A helical minibinder against a DUF1971 protein

The binder covers a patch of strands, loops and one short helix on a DUF1971 domain-containing protein from Alphaproteobacteria. Aromatic, aliphatic and proline side chains make much of this surface nonpolar, while charged residues and exposed backbone groups offer polar partners. All structures and outcomes here are predictions from a structural model, plausible but untested by experiment.

Target sequence: MRNVLPDGVEKYAESPLFSEQTVPEKLISEHDLKAGVWGKLCVIDGTLEYHIPGGSHRSQLLKAGEYVVIEPQQVHFVKPVRNVQFKVEFYR

Starting binder sequence: RSEAERALESFREFAEDMGSEFLERFYRELRRSRDPRAVWRRYRRDSREFAAFEPIIEAWLDEQ

The predicted pose of the binder on its target:
Amino acid sequence: MRNVLPDGVEKYAESPLFSEQTVPEKLISEHDLKAGVWGKLCVIDGTLEYHIPGGSHRSQLLKAGEYVVIEPQQVHFVKPVRNVQFKVEFYR
Amino acid sequence: RSEAERALESFREFAEDMGSEFLERFYRELRRSRDPRAVWRRYRRDSREFAAFEPIIEAWLDEQ
Repeated sequence: MRNVLPDGVEKYAESPLFSEQTVPEKLISEHDLKAGVWGKLCVIDGTLEYHIPGGSHRSQLLKAGEYVVIEPQQVHFVKPVRNVQFKVEFYR
Repeated sequence: RSEAERALESFREFAEDMGSEFLERFYRELRRSRDPRAVWRRYRRDSREFAAFEPIIEAWLDEQ
């Protein structure tokens, strides 16, 4: 999975902290970010799976202190695993 | 602007960045209404989409 933001993007927003009980259905269903918007999915506590579906489905388990970079328009979803707290930071 | 106003703006940014037509529609209805608490009561039944944002929305409503 990608873990490096491209040069020249800057953080402009972030989500509230999500838990397994508060994560929007949108995030656990297949979705993507708009063109030009990069995400940084940050796990603060517990564990979360990050999935890129498709013909070569990829997944990565993320634990506290770990993150992945979400590319613009890359279809993905998350799956809470164990007492997760996480957030998404947005860059452009 | 107030903390509650900034927080509601972050909700709008989230809805926009995620491309959620549903959340964007809620935001527009909430902002244009003369009775935003009534708007919130109608939308609340889909609590999973709003659960993390409920404290932000309620705090903003308390300022109206």

The 64-residue binder meets the target with two helices. Helix 1 lays Phe14, Asp17 and Met18 around target Phe90. Helix 4 sets Ala52 and Phe53 against target Pro16 and Phe18, and its Arg48 forms a salt bridge with target Glu25. Each mutant is made from, and compared with, the working design, meaning the highest-ranked binder so far. Swaps always refer to the binder.

The first mutant combines E13H in helix 1 with A52G in helix 4. Binder Glu13 only grazes target Tyr12 and Ala13, while Ala52 rests on target Pro16 and Phe18. The predicted effect is negative, and the starting design stays. The mutant cannot be placed reliably on the target, so contacts offer no explanation. Glycine removes a methyl group and tends to loosen helices, which may contribute.

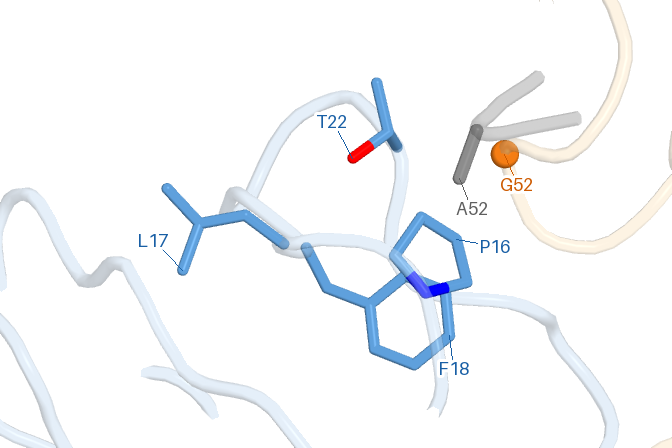
A52G is shown near target Pro16, Phe18 and Thr22, with the old side chain gray, the new residue orange and the target's residues blue. Here and below, any dashes link polar atoms that lie close in one sampled model; only those that persist from model to model count as bonds in the text.

The next mutant pairs M18L with E49D. Binder Met18 reaches target Lys26, Leu27, His31, Leu33 and Phe90. Glu49, in helix 4, lies against target Pro24 and Glu25 and hydrogen-bonds to the backbone of Glu25 and Lys26. The mutant ranks lower and is set aside. Leucine reaches only Lys26 and Leu27, and aspartate keeps only the bond to Glu25. Both side chains may be too short, though their effects cannot be separated.

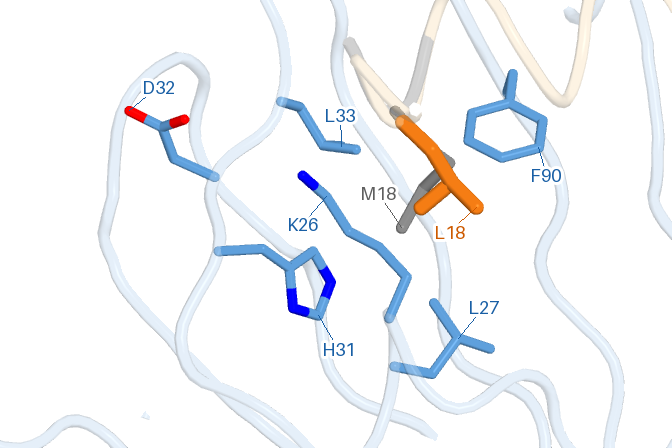
M18L is shown with target Lys26, Leu27, His31, Leu33 and Phe90.

S10N and E13H change neighboring turns of helix 1, where Ser10 has no lasting contact and Glu13 brushes target Tyr12 and Ala13. The predicted effect is large and positive, and both swaps enter the working design. Asn10 hydrogen-bonds to the backbone of target Glu14, and His13 settles against target Tyr12 and Ala13. Binder Phe14 also gains target Pro24, while Met18 loses target His31. The pair probably fastens the helix to this target strand. E13H also appears in the lower-ranked first mutant, so its partner matters, but neither swap is tested alone.

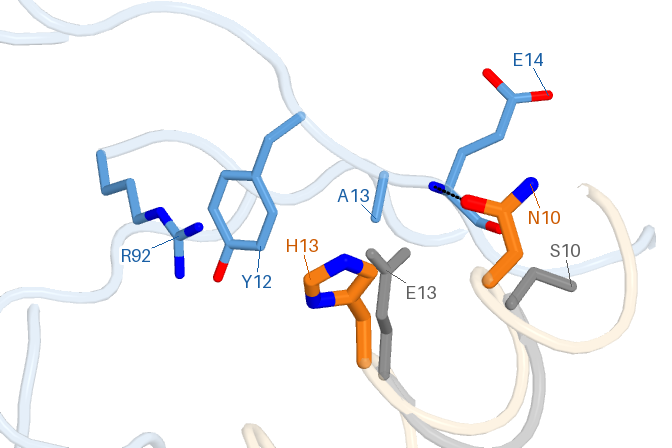
E13H and S10N are shown beside target Tyr12, Ala13 and Glu14.

R48Y replaces a helix 4 arginine that now hydrogen-bonds to the backbone of target Val23. The ranking is essentially unchanged, and Arg48 stays. Tyrosine bonds to the backbone of both target Gln21 and Val23, which suggests that another long hydrogen-bond donor can serve here without a positive charge.

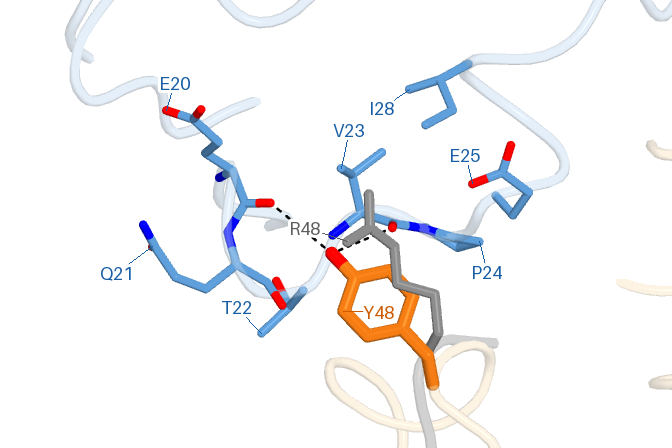
R48Y is shown along the target stretch from Glu20 to Glu25.

F53H alters the helix 4 ring that covers target Pro16 and Phe18. This mutant ranks far lower. Histidine keeps Pro16 but loses Phe18, and in helix 1 the Asn10 bond and the contact of Phe14 with target Pro24 disappear. A few contacts gained elsewhere do not compensate. A smaller, more polar ring seems a poor match for this nonpolar patch.

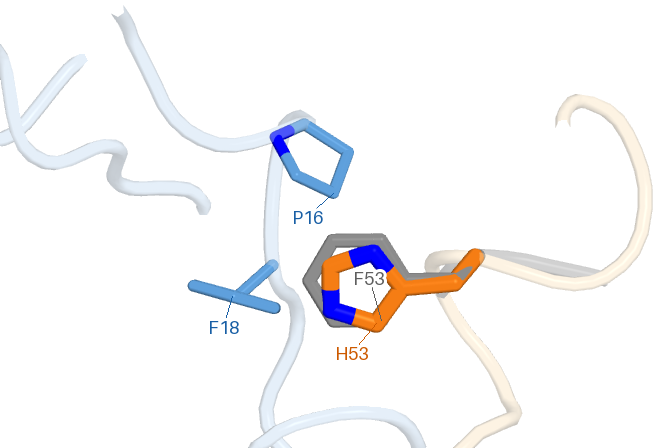
F53H is shown with target Pro16 and Phe18.

D17T and S20W come together. Binder Asp17 hydrogen-bonds to target Tyr12, lies against Tyr12, Val37 and Phe90, and makes a backbone-to-backbone bond with target Lys34. Ser20, in the loop after helix 1, skims target Lys26. The predicted effect is negative. Threonine retains only the Tyr12 bond and the Phe90 contact. Tryptophan spreads over target Pro24 and Lys26, while binder Phe14 loses target Pro24 and Leu27. The added loop contact apparently fails to make up for a less well seated helix.

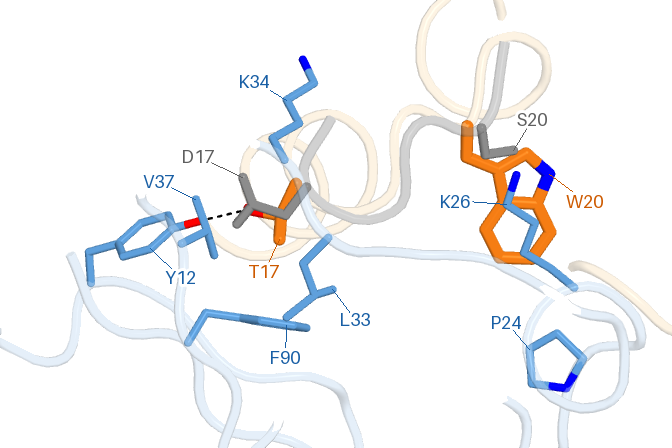
D17T and S20W are shown with target Tyr12, Pro24, Lys26, Lys34, Val37 and Phe90.

D17K changes the same aspartate, and its partner A52V enlarges the alanine that sits on target Phe18. The mutant ranks far below the working design, and the model finds no dependable arrangement for the complex. A reversed charge near target Lys34 could be responsible, as could a branched side chain in a space suited to alanine.

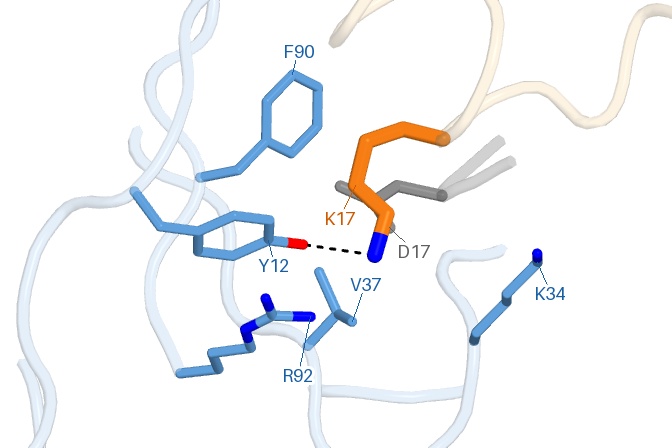
D17K is shown among target Tyr12, Lys34, Val37, Phe90 and Arg92.

D17Y with S20Q again replaces the aspartate bonded to target Tyr12 and the serine beside target Lys26. The predicted effect is strongly negative. Tyrosine turns toward target Leu27, His31, Leu33 and Phe90 and bonds to His31, while binder Met18 loses Leu27, Leu33 and Phe90. Glutamine makes as little contact as serine did. The ring appears to displace its neighbor while leaving the aspartate's own site unattended.

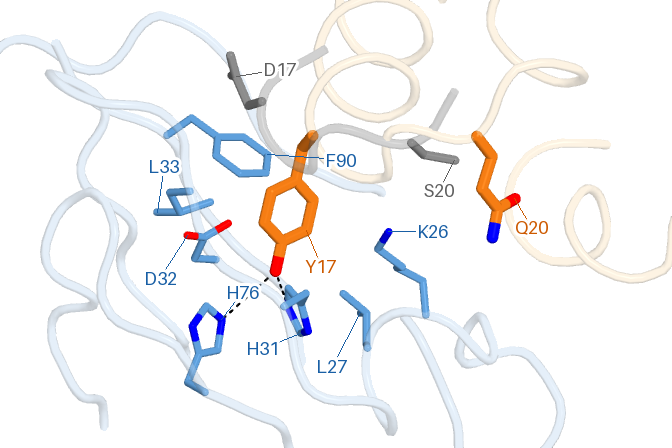
D17Y and S20Q are shown with target Lys26, Leu27, His31, Leu33 and Phe90.

M18E acts on the methionine that lies against target Lys26, Leu27, Leu33 and Phe90 and bonds through its backbone to Lys26. The mutant ranks higher and becomes the working design. Glutamate keeps Leu27, Leu33 and Phe90, gives up Lys26, and both touches and hydrogen-bonds to target His31. In helix 4, Arg48 and Glu49 gain bonds to the backbone of target Glu20 and Lys26, respectively. The likely advantage is that glutamate's methylene groups preserve the nonpolar contact while its carboxylate finds a polar partner.

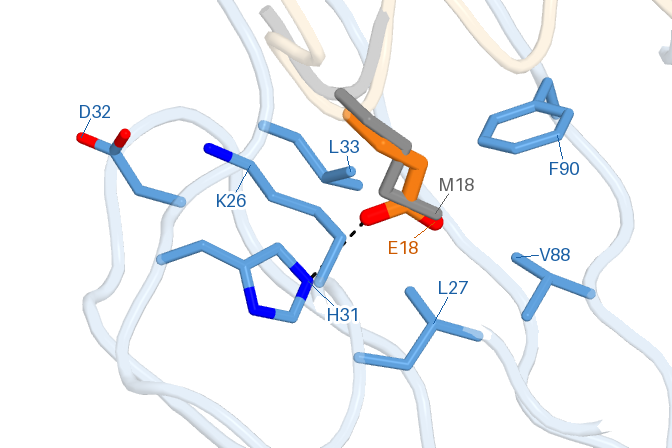
M18E is shown with target Lys26, Leu27, His31, Leu33 and Phe90.

E16W and F53V involve both helices. Binder Glu16 bonds through its backbone to target Lys34, and Phe53 covers target Pro16 and Phe18. The mutant ranks far lower and has no trustworthy placement on the target. Loss of the phenyl ring would fit the result for F53H, but the tryptophan may share the blame.

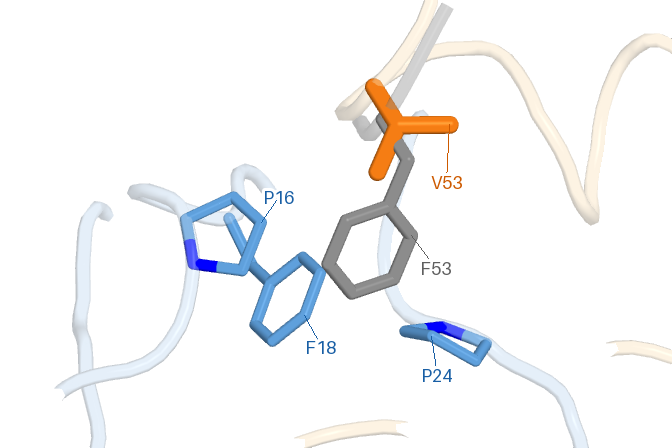
F53V is shown near target Pro16, Phe18 and Pro24.

E16Y and G19W replace two residues that bond through their backbones, Glu16 to target Lys34 and Gly19 to target Lys26. A large negative effect is predicted. The modelled complex is too uncertain to supply contacts. Glycine just after a helix often adopts a shape that other residues resist, so tryptophan may distort the turn, although this pair does not isolate that effect.

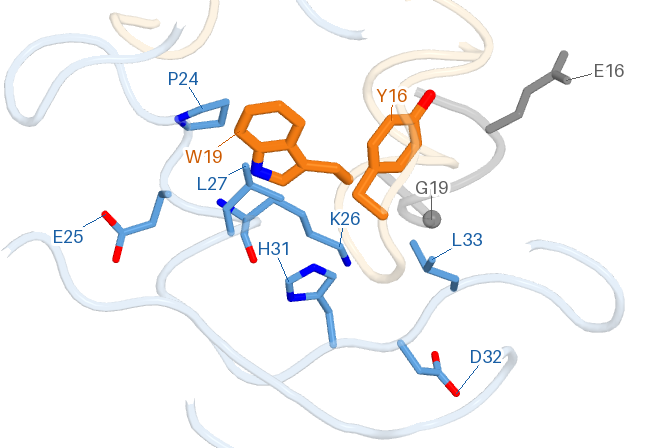
E16Y and G19W are laid onto the earlier design's pose, near target Pro24 to Leu27 and His31 to Leu33.

S20W and R48W introduce two tryptophans. Binder Ser20 now rests on target Lys26, and Arg48 touches target Val23 and bonds to the backbone of target Glu20 and Val23. The ranking falls steeply. Trp20 again covers target Pro24 and Lys26, but Trp48 finds no stable contact, and binder Asn10, Phe14 and Glu18 each lose an interaction. Phe14 loses Pro24 in both mutants carrying S20W, so the two rings may compete for that proline.

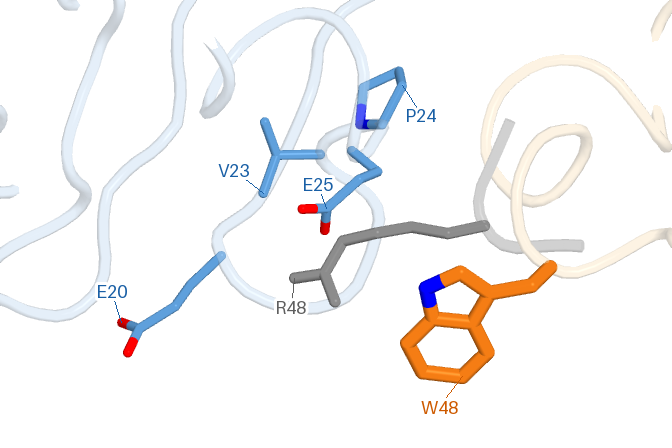
R48W is shown with target Glu20, Val23, Pro24 and Glu25.

F14M changes the helix 1 residue that spans target Ser15, Phe18, Pro24, Leu27 and Phe90. The mutant ranks far lower. Methionine reaches all of these except Pro24, while Asn10 loses its bond and Arg48 no longer lies against target Val23. A flexible chain probably cannot fill this hollow or steady the helix as a broad, rigid ring does.

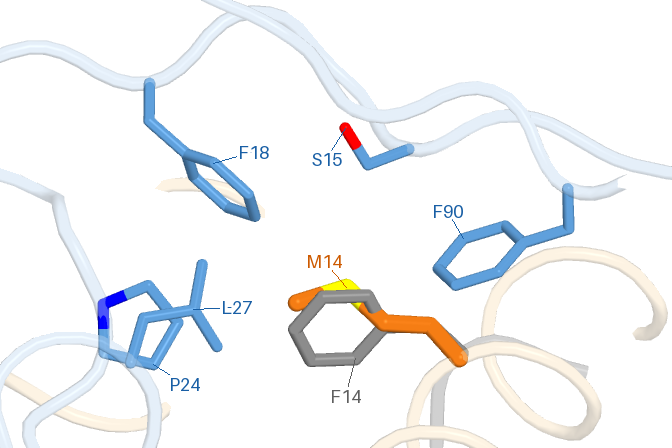
F14M is shown among target Ser15, Phe18, Pro24, Leu27 and Phe90.

S20G removes the loop side chain that rests on target Lys26. The predicted effect is negative. Glycine hardly reaches the lysine, and the backbone bonds from Asp17 to target Lys34 and from Gly19 to target Lys26 are lost, although Glu18 gains a bond to target His76. Extra flexibility may unsettle the end of helix 1.

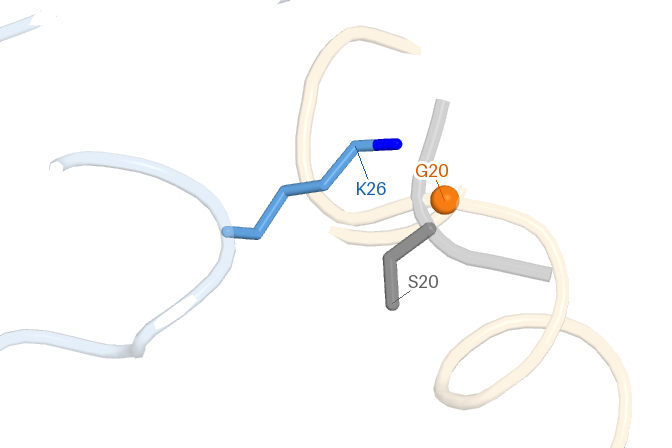
S20G is shown beside target Lys26.

D17N and A52G alter the aspartate bonded to target Tyr12 and Lys34 and the alanine on target Phe18. Together they rank far lower. Asparagine keeps the Tyr12 hydrogen bond and touches target Val37 and Phe90, but loses the packing against Tyr12 and the Lys34 bond. Glycine only brushes target Pro16 and Thr22, and binder Asn10 and Arg48 lose their bonds to the target backbone. The missing charge, the missing methyl group or both may loosen the fit.

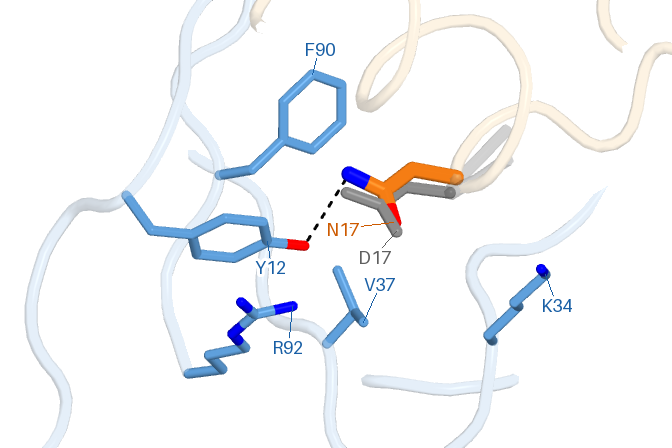
D17N is shown with target Tyr12, Lys34, Val37, Phe90 and Arg92.

E18R is paired with I56V. Binder Glu18 bonds to target His31 amid Leu27, Leu33 and Phe90, and Ile56 in helix 4 just reaches target Pro16. The predicted effect is large and negative. Arginine keeps the glutamate's partners, including the His31 bond, and adds a backbone bond to target Lys26, while valine makes no lasting contact. Binder Asn10, Gly19 and Arg48 each lose a hydrogen bond. The contacts at position 18 do not explain the drop. Arginine's length or charge may shift the binder, and I56V may contribute.

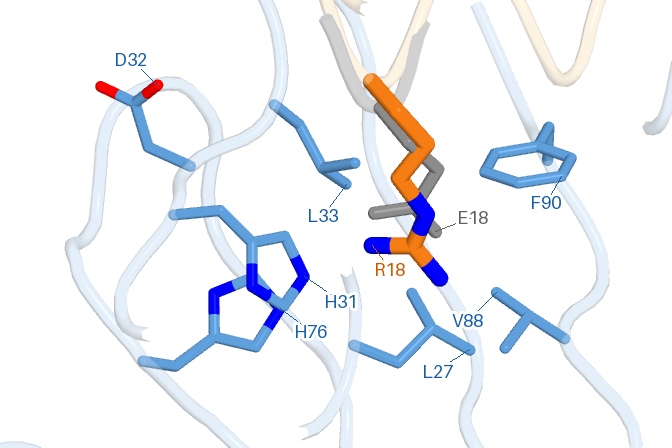
E18R is shown with target Leu27, His31, Asp32, Leu33, His76 and Phe90.

The best design overall carries S10N, E13H and M18E. It ranks far higher than the start, and its interface is predicted with confidence.

Final binder sequence: RSEAERALENFRHFAEDEGSEFLERFYRELRRSRDPRAVWRRYRRDSREFAAFEPIIEAWLDEQ

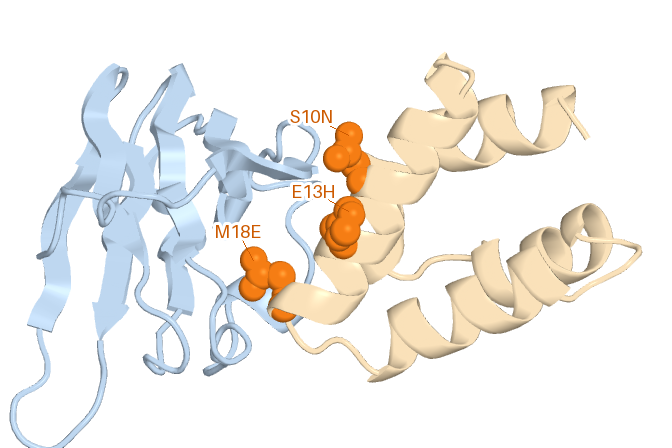
The whole final complex is shown with the target pale blue, the binder pale orange and the side chains from S10N, E13H and M18E as orange spheres.

The predictions favor a binder with two phenylalanines on the target's nonpolar surface, Phe14 between target Phe18, Pro24, Leu27 and Phe90, and Phe53 over target Pro16 and Phe18. Around them they favor well-placed polar groups. In helix 1 these are Asn10 and His13 as a pair along the target strand, Asp17 at target Tyr12, and Glu18 reaching across nonpolar residues to target His31. In helix 4, position 48 suits a long donor to the target backbone, either arginine or tyrosine. Glu16, Gly19, Glu49 and Ala52 also appear worth keeping in the binder, though the evidence for them, as for Asp17, comes only from paired swaps.

The predictions disfavor methionine at binder position 14, histidine at 53 and glycine at 20. With less certainty about the individual swap, they also disfavor leucine or arginine at 18, tryptophan at 48, and bulky rings where helix 1 turns into its loop. A new contact on this surface seems to help little when it pushes a neighbor out of an existing one.